Swapping side chains on a minibinder for a cyclic nucleotide-binding domain

The target is a bacterial protein containing a cyclic nucleotide-binding domain. The site spans its C-terminal helices and the neighbouring pocket of strands, loops and a short helix.

Target sequence: MDIAILKRIPLFEGLNSTQLAKVAGITVERVCRKGEKIFAEGDAGYEFFVIVEGRVRISKHVPGIGEEALAILEPGSYFGEMALVDDTPRSADAIAHTDCLLRVIKRDELDGLMFTDKDIAYTLLWTFVRTLAVRLRETNDKIKAFFAMAARF

Starting binder: QISFDLDGMSIAELLEELEDFAQESYKKKGSSSDESIKIIEKLLRALVKKAENDPDYKEVFAPFI

Modelled complex:
Amino acid sequence: MDIAILKRIPLFEGLNSTQLAKVAGITVERVCRKGEKIFAEGDAGYEFFVIVEGRVRISKHVPGIGEEALAILEPGSYFGEMALVDDTPRSADAIAHTDCLLRVIKRDELDGLMFTDKDIAYTLLWTFVRTLAVRLRETNDKIKAFFAMAARF
Amino acid sequence: QISFDLDGMSIAELLEELEDFAQESYKKKGSSSDESIKIIEKLLRALVKKAENDPDYKEVFAPFI
């Protein structure tokens, strides 16, 4: 497994070469054709994905409207990491927006690695927390602005 | 030693505590890492559970799926 590709992924930026080799040892490659559904809303989520090449579309089916794209993810992005902390089903579809090359990490193998190497666990959790914090604060700011407008006085 | 009232904390409060605790733990990783990791995971699960049950925050998790 080529660890140089993993070094470029922001989620892994705090890992040294030995730690990256451990992560590489539990990843598998997946090639997806444009339009291929990587997973569907409602699926059990136990895989975490890194985009090496191509783009992935995150979307939901909205009754009466059809597909609504929530995000289009670029190379270096990752998705499906809620499987690391949550047992809930996938909350949207993940679809290959173009032909894609993905690296796939199963929850069980990542849990085992994090159990045996606490420095990996710290680094990944800290990066996940920072990403989540940014997104939740952006959402919270939008909610505050909405309530201020709605209140009118 | 950190004690949290997870059920009584708002999403904003959980986020602030999680970020503060995770940042401090990261600065001194390698001294008490097992307990700190468990606390970060516990806070993170509580935040995620509360946020995904809140319609205003549900779409935040689309990229995290």

The 65-residue binder has two helices and a C-terminal tail, and starts without a reliable bound pose. Every structure and binding outcome here comes from computation, not experiment. A script picks the swaps, and each variant is compared with the parent, the best design so far. Residues numbered above 65 always belong to the target.

The first variant is L15W+D34I+L47R+I65R, and predicted affinity decreases. Two aliphatic side chains become arginines, but neither design settles on the target, so no contacts explain the drop.

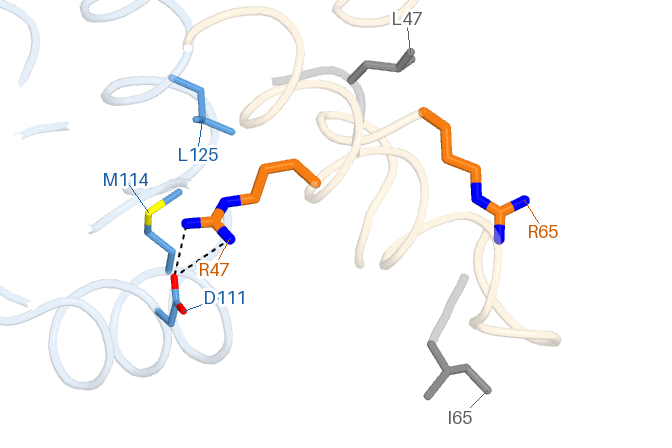
I65R and L47R near target D111, M114 and L125, with the old binder laid onto the new pose, old side chains gray, new ones orange and target residues blue. In every panel, a dashed line is a polar contact in that particular model; the text goes by what most predictions agree on, which may be fewer bonds.

E41F+R45I+L47I+I65T also lowers predicted affinity. The second helix trades two charges for hydrophobic groups and the tail tip turns polar, with still no dependable pose to interpret.

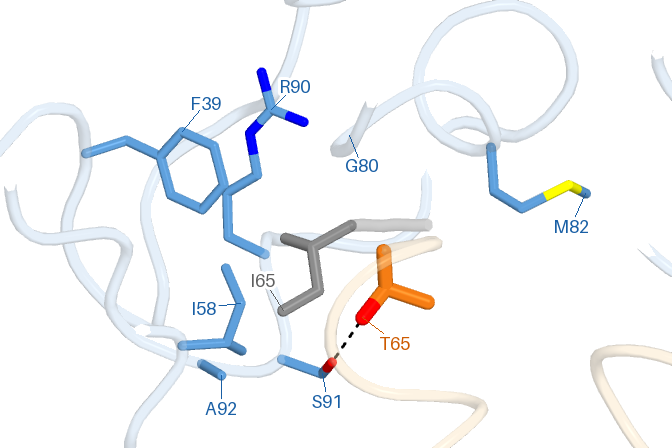
I65T with target F39, I58, M82 and S91.

With D34L+S36D+V60A+F64I, predicted affinity holds about level. Two tail side chains shrink and a negative charge moves along the second helix. The pose stays uncertain, and the starting design remains the parent.

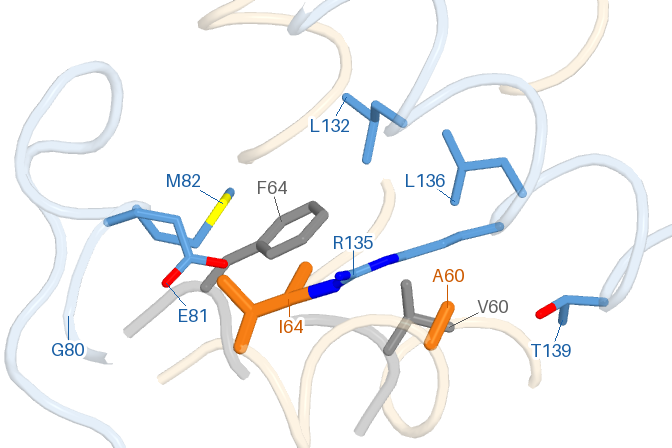
F64I and V60A with target E81, M82, R135 and L136.

Y26F+R45H+Y57E+F61H decreases predicted affinity. Two aromatic tail residues become more polar, though without a trustworthy pose the cause is unclear.

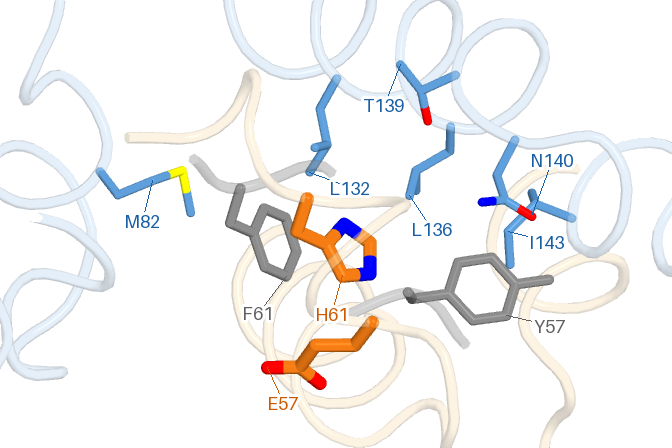
Y57E and F61H with target L132, L136, N140 and I143.

Next is S32A+I65V, and predicted affinity increases. A defined pose appears. Binder A32, between the helices, rests on target Y122, while V65 at the tail tip meets the target's F39 and I58. A compact hydrophobic tip plausibly suits that pocket, but either swap could be responsible. Both are kept.

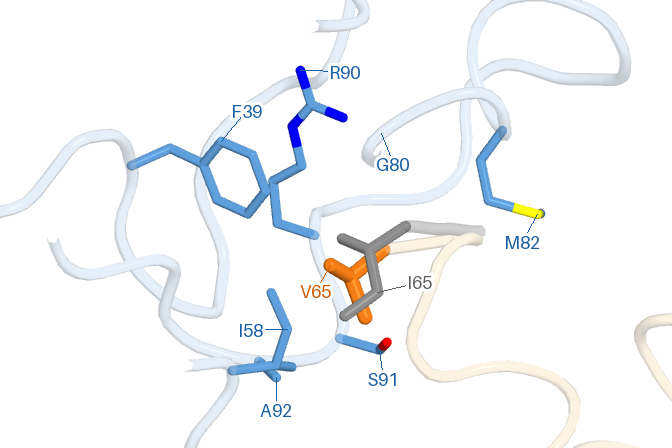
I65V with target F39, I58, G80 and A92.

V60A+A62E brings another increase in predicted affinity and becomes the parent. Alanine at binder position 60 only grazes target R135, L136 and T139, where valine made full contact. Position 62 goes from skimming the target's I58 and A71 to lying against L70, presumably through glutamate's carbon stem. Elsewhere, binder K29 gains a hydrogen bond to T123 and S36 reaches Y122, so the benefit may come from the whole binder settling.

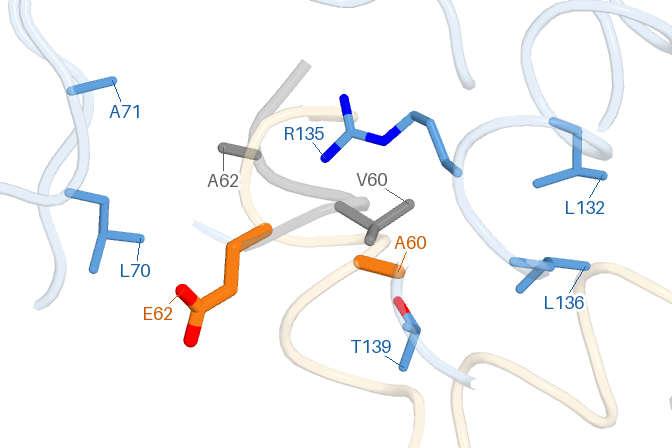
V60A and A62E with target L70, A71, R135 and T139.

For L15F+R45L+V48N+P63W, predicted affinity decreases sharply and the pose becomes unreliable. In the parent, binder L15 sits on target A133, L136 and R137, R45 hydrogen-bonds to the V85 backbone, V48 touches M82 and P63 touches R135. Putting polar asparagine against methionine is one plausible cost among several.

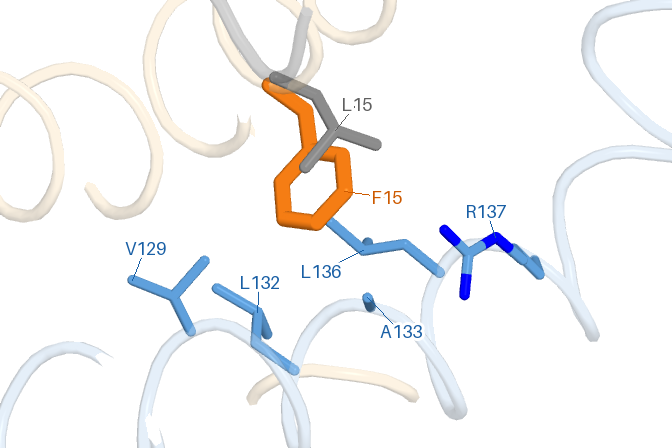
L15F with target A133, L136 and R137.

L15F+S25N+Y26F+E52K produces a large decrease in predicted affinity too. Binder F15 keeps leucine's partners, N25 hydrogen-bonds to target Y122 through backbone, and K52 turns a like-charge encounter with D86 into a salt bridge. However, F26 loses tyrosine's contact with T123, and binder E19, Q23 and K29 lose packing on A133, W126 and Y122. A looser first helix may outweigh the new charge pair.

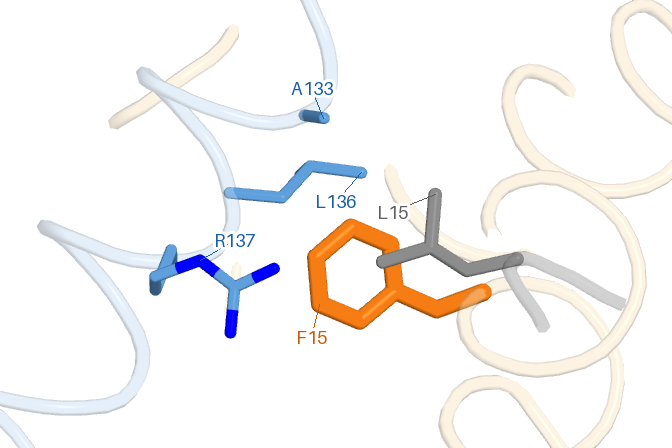
L15F against target A133, L136 and R137.

E41I+L44H+R45Y+L47P sends predicted affinity far down, leaving no credible pose. These second-helix positions had covered target V85, L125, F128, L132 and L136. Proline cannot donate a backbone hydrogen bond, so L47P may distort the helix just where it meets L132 and L136.

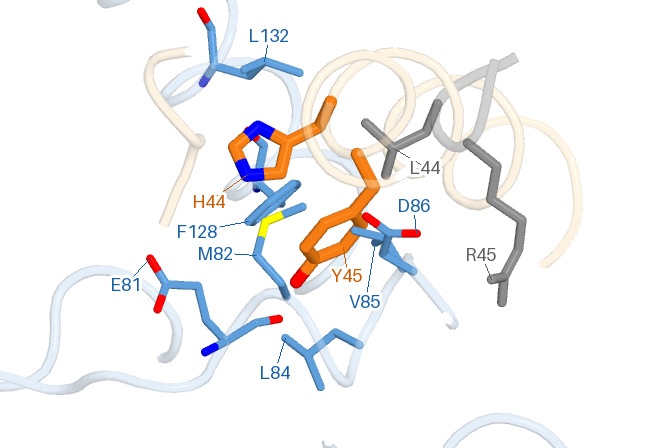
R45Y and L44H near target M82, V85 and F128, with the variant laid onto the earlier design's pose.

With L18Y+Q23I+S36L+E41W, predicted affinity decreases. Binder W41 adds target V85 and M114 to its L125 contact, and L36 stays on Y122. But Y18 and I23 make only glancing contacts where their predecessors held V129 and W126, and binder E19 switches its salt bridge from R137 to R130. The first helix seems to be nudged out of its seat.

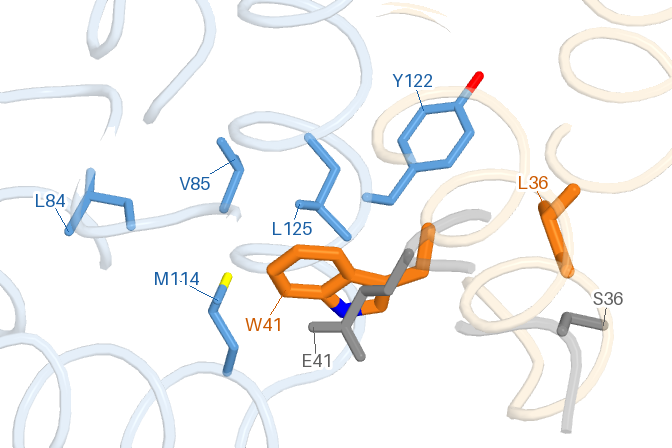
E41W and S36L with target V85, M114, Y122 and L125.

A12M+S36D+L44A+F64I increases predicted affinity, and all four swaps carry forward. Methionine at binder position 12 reaches target R137 and N140, where alanine had no lasting contact. Binder I64 keeps phenylalanine's partners E81, M82 and R135 and adds a backbone hydrogen bond with S91. D36 remains on Y122, while A44 gives up V85 and only brushes F128. Smaller side chains may let the binder sit closer, although S36D and F64I also appeared in the early neutral variant.

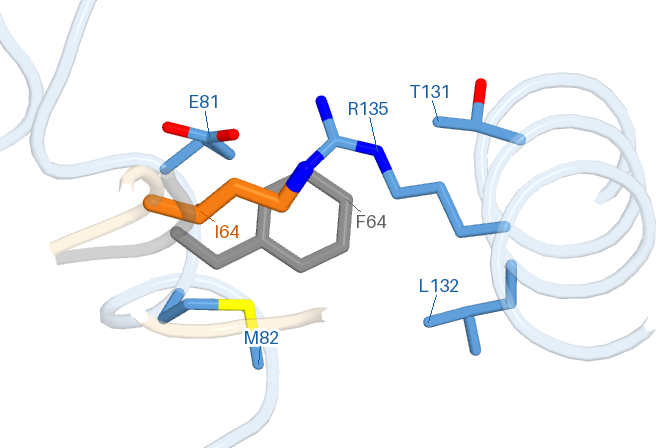
F64I with target E81, M82, L132 and R135.

Predicted affinity falls steeply with E16M+L18I+Y57R+F61L, and the pose is no longer dependable. Binder E16 had hardly touched the target, but L18 had covered V129, Y57 had lain on T139, N140 and I143, and F61 on L132 and L136. Removing both tail rings probably leaves that stretch of target helix poorly covered.

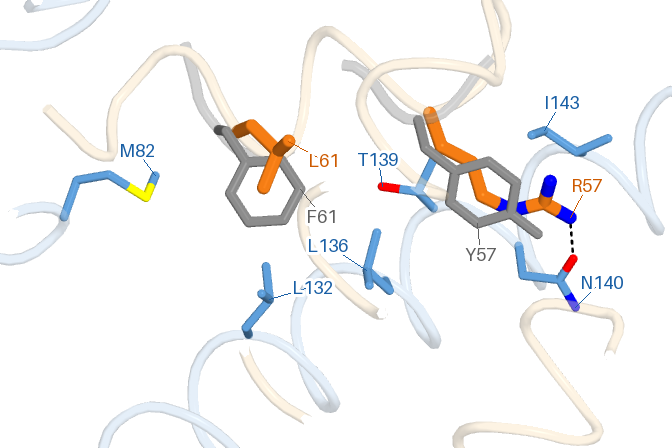
Y57R and F61L with target L132, L136, T139 and I143.

I11E+L15K+V48A+K49L greatly decreases predicted affinity, again without a reliable pose. Binder I11 and L15 both lay on target L136, so these swaps bring charges to a hydrophobic surface. Alanine at 48 also offers less to M82 and L132, whereas K49 had only grazed T88.

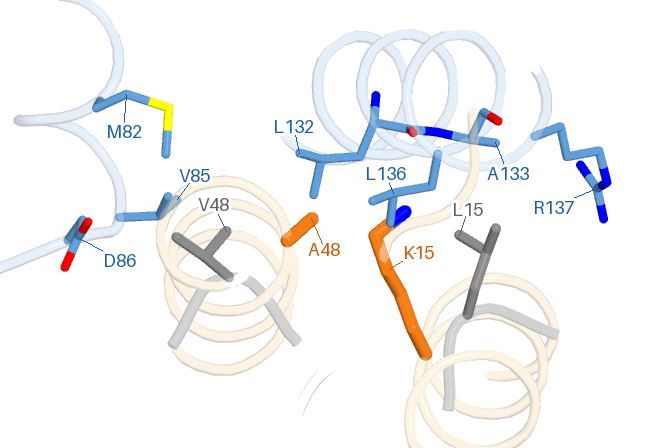
L15K and V48A near target M82, L132 and L136, with the variant laid onto the earlier design's pose.

The outcome of L15M+S33A+E52V+E62R is a decrease in predicted affinity. Binder M15 keeps the same partners, V52 removes a like charge near target D86, and R62 gains a salt bridge with E68. Yet position 33 trades its backbone hydrogen bond with Y122 for simple contact, and binder A32 and I40 both leave that tyrosine. The weaker hold on Y122 is a possible cause.

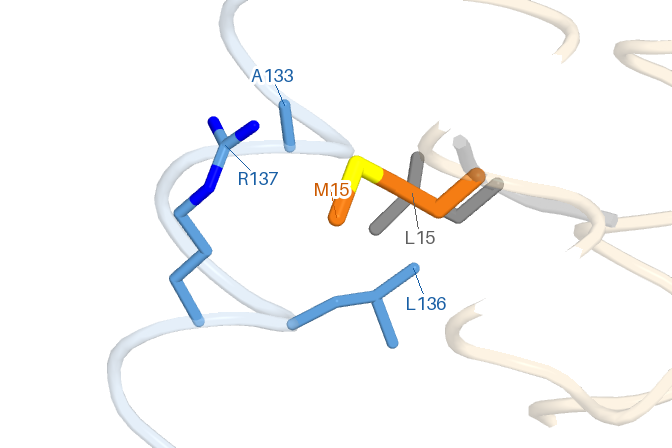
L15M against target A133, L136 and R137.

K29R+V48I+K49E+P63L raises predicted affinity, giving a new parent. Where proline just skimmed the target's I58, binder L63 fits against I58, L70 and A71, a hydrophobic strand surface that suits leucine. Binder R29 exchanges lysine's hydrogen bond to T123 for a salt bridge with D119. I48 keeps M82 and L132, and E49 has no persistent partner. Positions 63 and 29 look the likeliest contributors, though neither is tested alone.

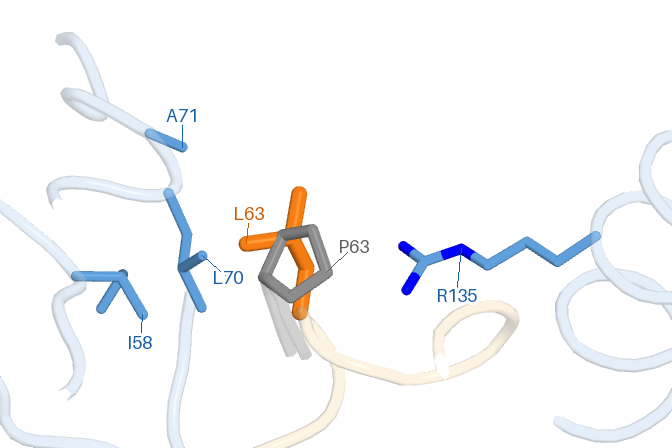
P63L with target I58, L70 and A71.

L15E+A22P+E41K+I64Y decreases predicted affinity by a wide margin. The pose shifts, and binder E15 loses leucine's contacts with target A133, L136 and R137. P22 leaves W126 and V129 for Y122, and binder E19 loses its salt bridge to R137. K41 moves from V85 to L125 and Y64 adds L132, but these apparently cannot offset a charge and a proline in the first helix's binding face.

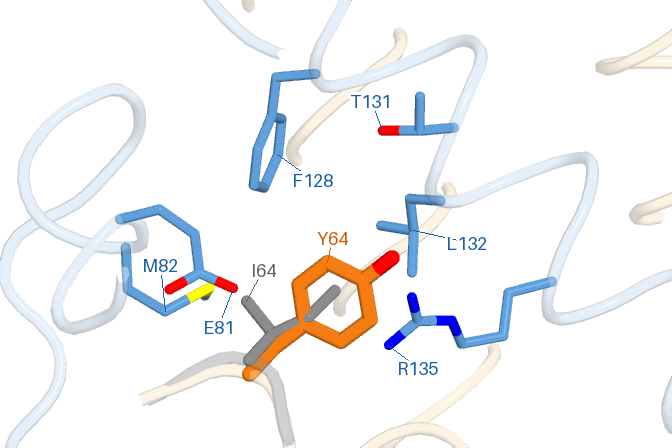
I64Y with target E81, M82, F128 and R135.

With I37K+E41K+E52R+Y57F, predicted affinity increases, and the swaps are kept. Binder K41 now forms a salt bridge with target D111, which it did not in the previous variant. K37 stays on Y122 and L125 and hydrogen-bonds to the M114 backbone, while R52 reaches S91 where glutamate had no steady partner. F57 retains tyrosine's packing without the hydrogen bond to N140, suggesting the hydroxyl is dispensable. Long basic side chains appear to suit these polar edges.

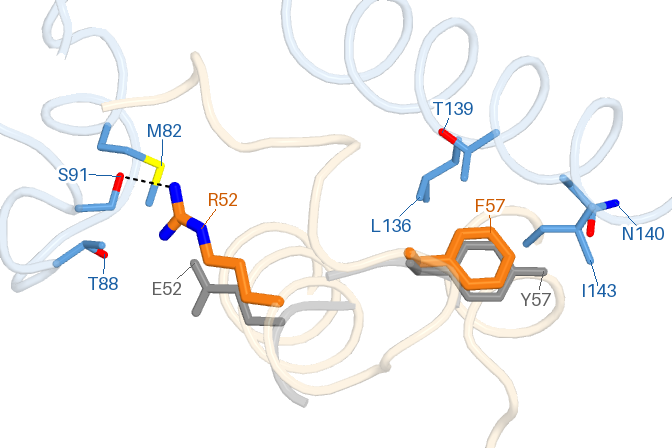
Y57F and E52R with target S91, L136, N140 and I143.

S25G+D36N+I40R+E62Y causes a major decrease in predicted affinity, and the pose becomes uncertain. Binder S25, D36 and I40 had all touched target Y122, with I40 also on L125, and E62 had rested on L70. Glycine tends to loosen a helix and arginine replaces a hydrophobic contact with a charge, so the cradle around Y122 may be disrupted.

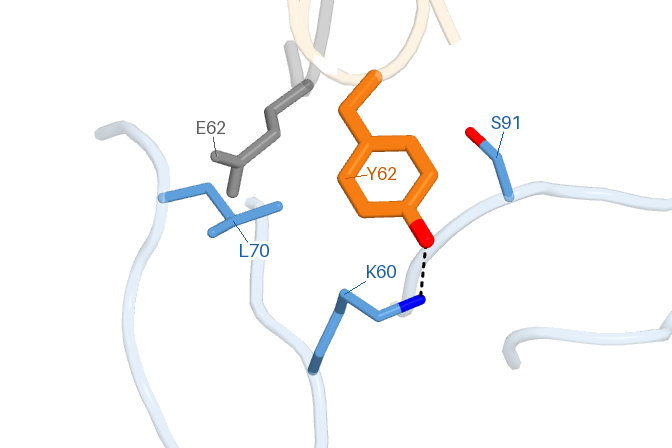
E62Y with the target's K60, L70 and S91.

After R29N+F61E, predicted affinity decreases heavily. Binder N29 loses arginine's salt bridge to target D119 and its contact with Y122. E61 abandons L132, R135 and L136 and only brushes S91, as might be expected of a carboxylate facing leucines. Binder I11 and Y26 lose contacts too, and the two swaps cannot be separated.

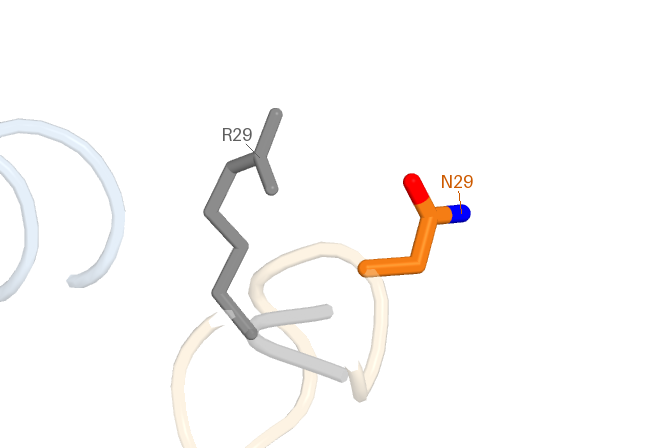
R29N, with the old binder laid onto the new pose and no target residue close enough to draw.

The best design overall is the I37K+E41K+E52R+Y57F variant, which inherits all the earlier kept swaps. Its predicted affinity is far above that of the start, and its interface is modelled with confidence.

Final binder: QISFDLDGMSIMELLEELEDFAQESYKKRGSASDEDKKIIKKLARALIEKARNDPDFKEAFELIV

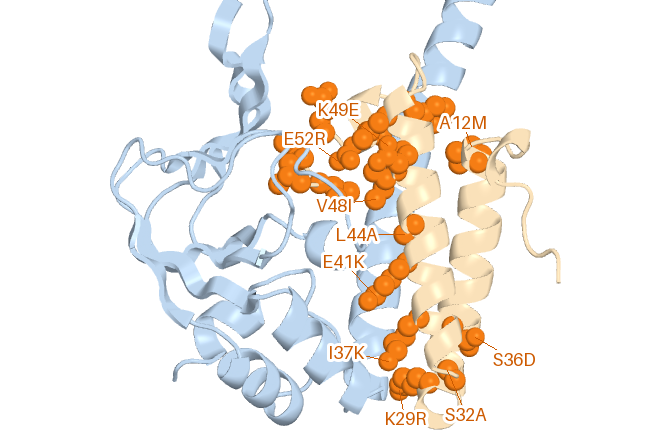
The whole final complex, with the target pale blue, the binder pale orange and side chains that differ from the start as orange spheres.

Since the swaps came in groups, the lessons for single positions are inferences. The predictions favor hydrophobic cover along the target's helix from Y122 to I143. Binder I11, L15, L18, A22, L47 and I48 provide aliphatic groups for V129, L132, A133 and L136, with aromatic rings at 26, 57 and 61. Target Y122 is surrounded by binder residues from both helices and the loop between them, including S25, Y26, A32 and I40.

At the pocket, the models favor an aliphatic tail of L63, I64 and V65, whose backbone hydrogen-bonds with target G80, E81, M82 and S91. Charges do best at the edges, where binder E19 pairs with R137, R29 with D119 and K41 with D111.

The predictions disfavor prolines within the helices, charges at binder positions 11, 15, 40 and 61, and loss of the tail's rings. Every variant replacing L15 fares worse. A new salt bridge is not enough for higher predicted affinity when packing along the target helix is lost with it.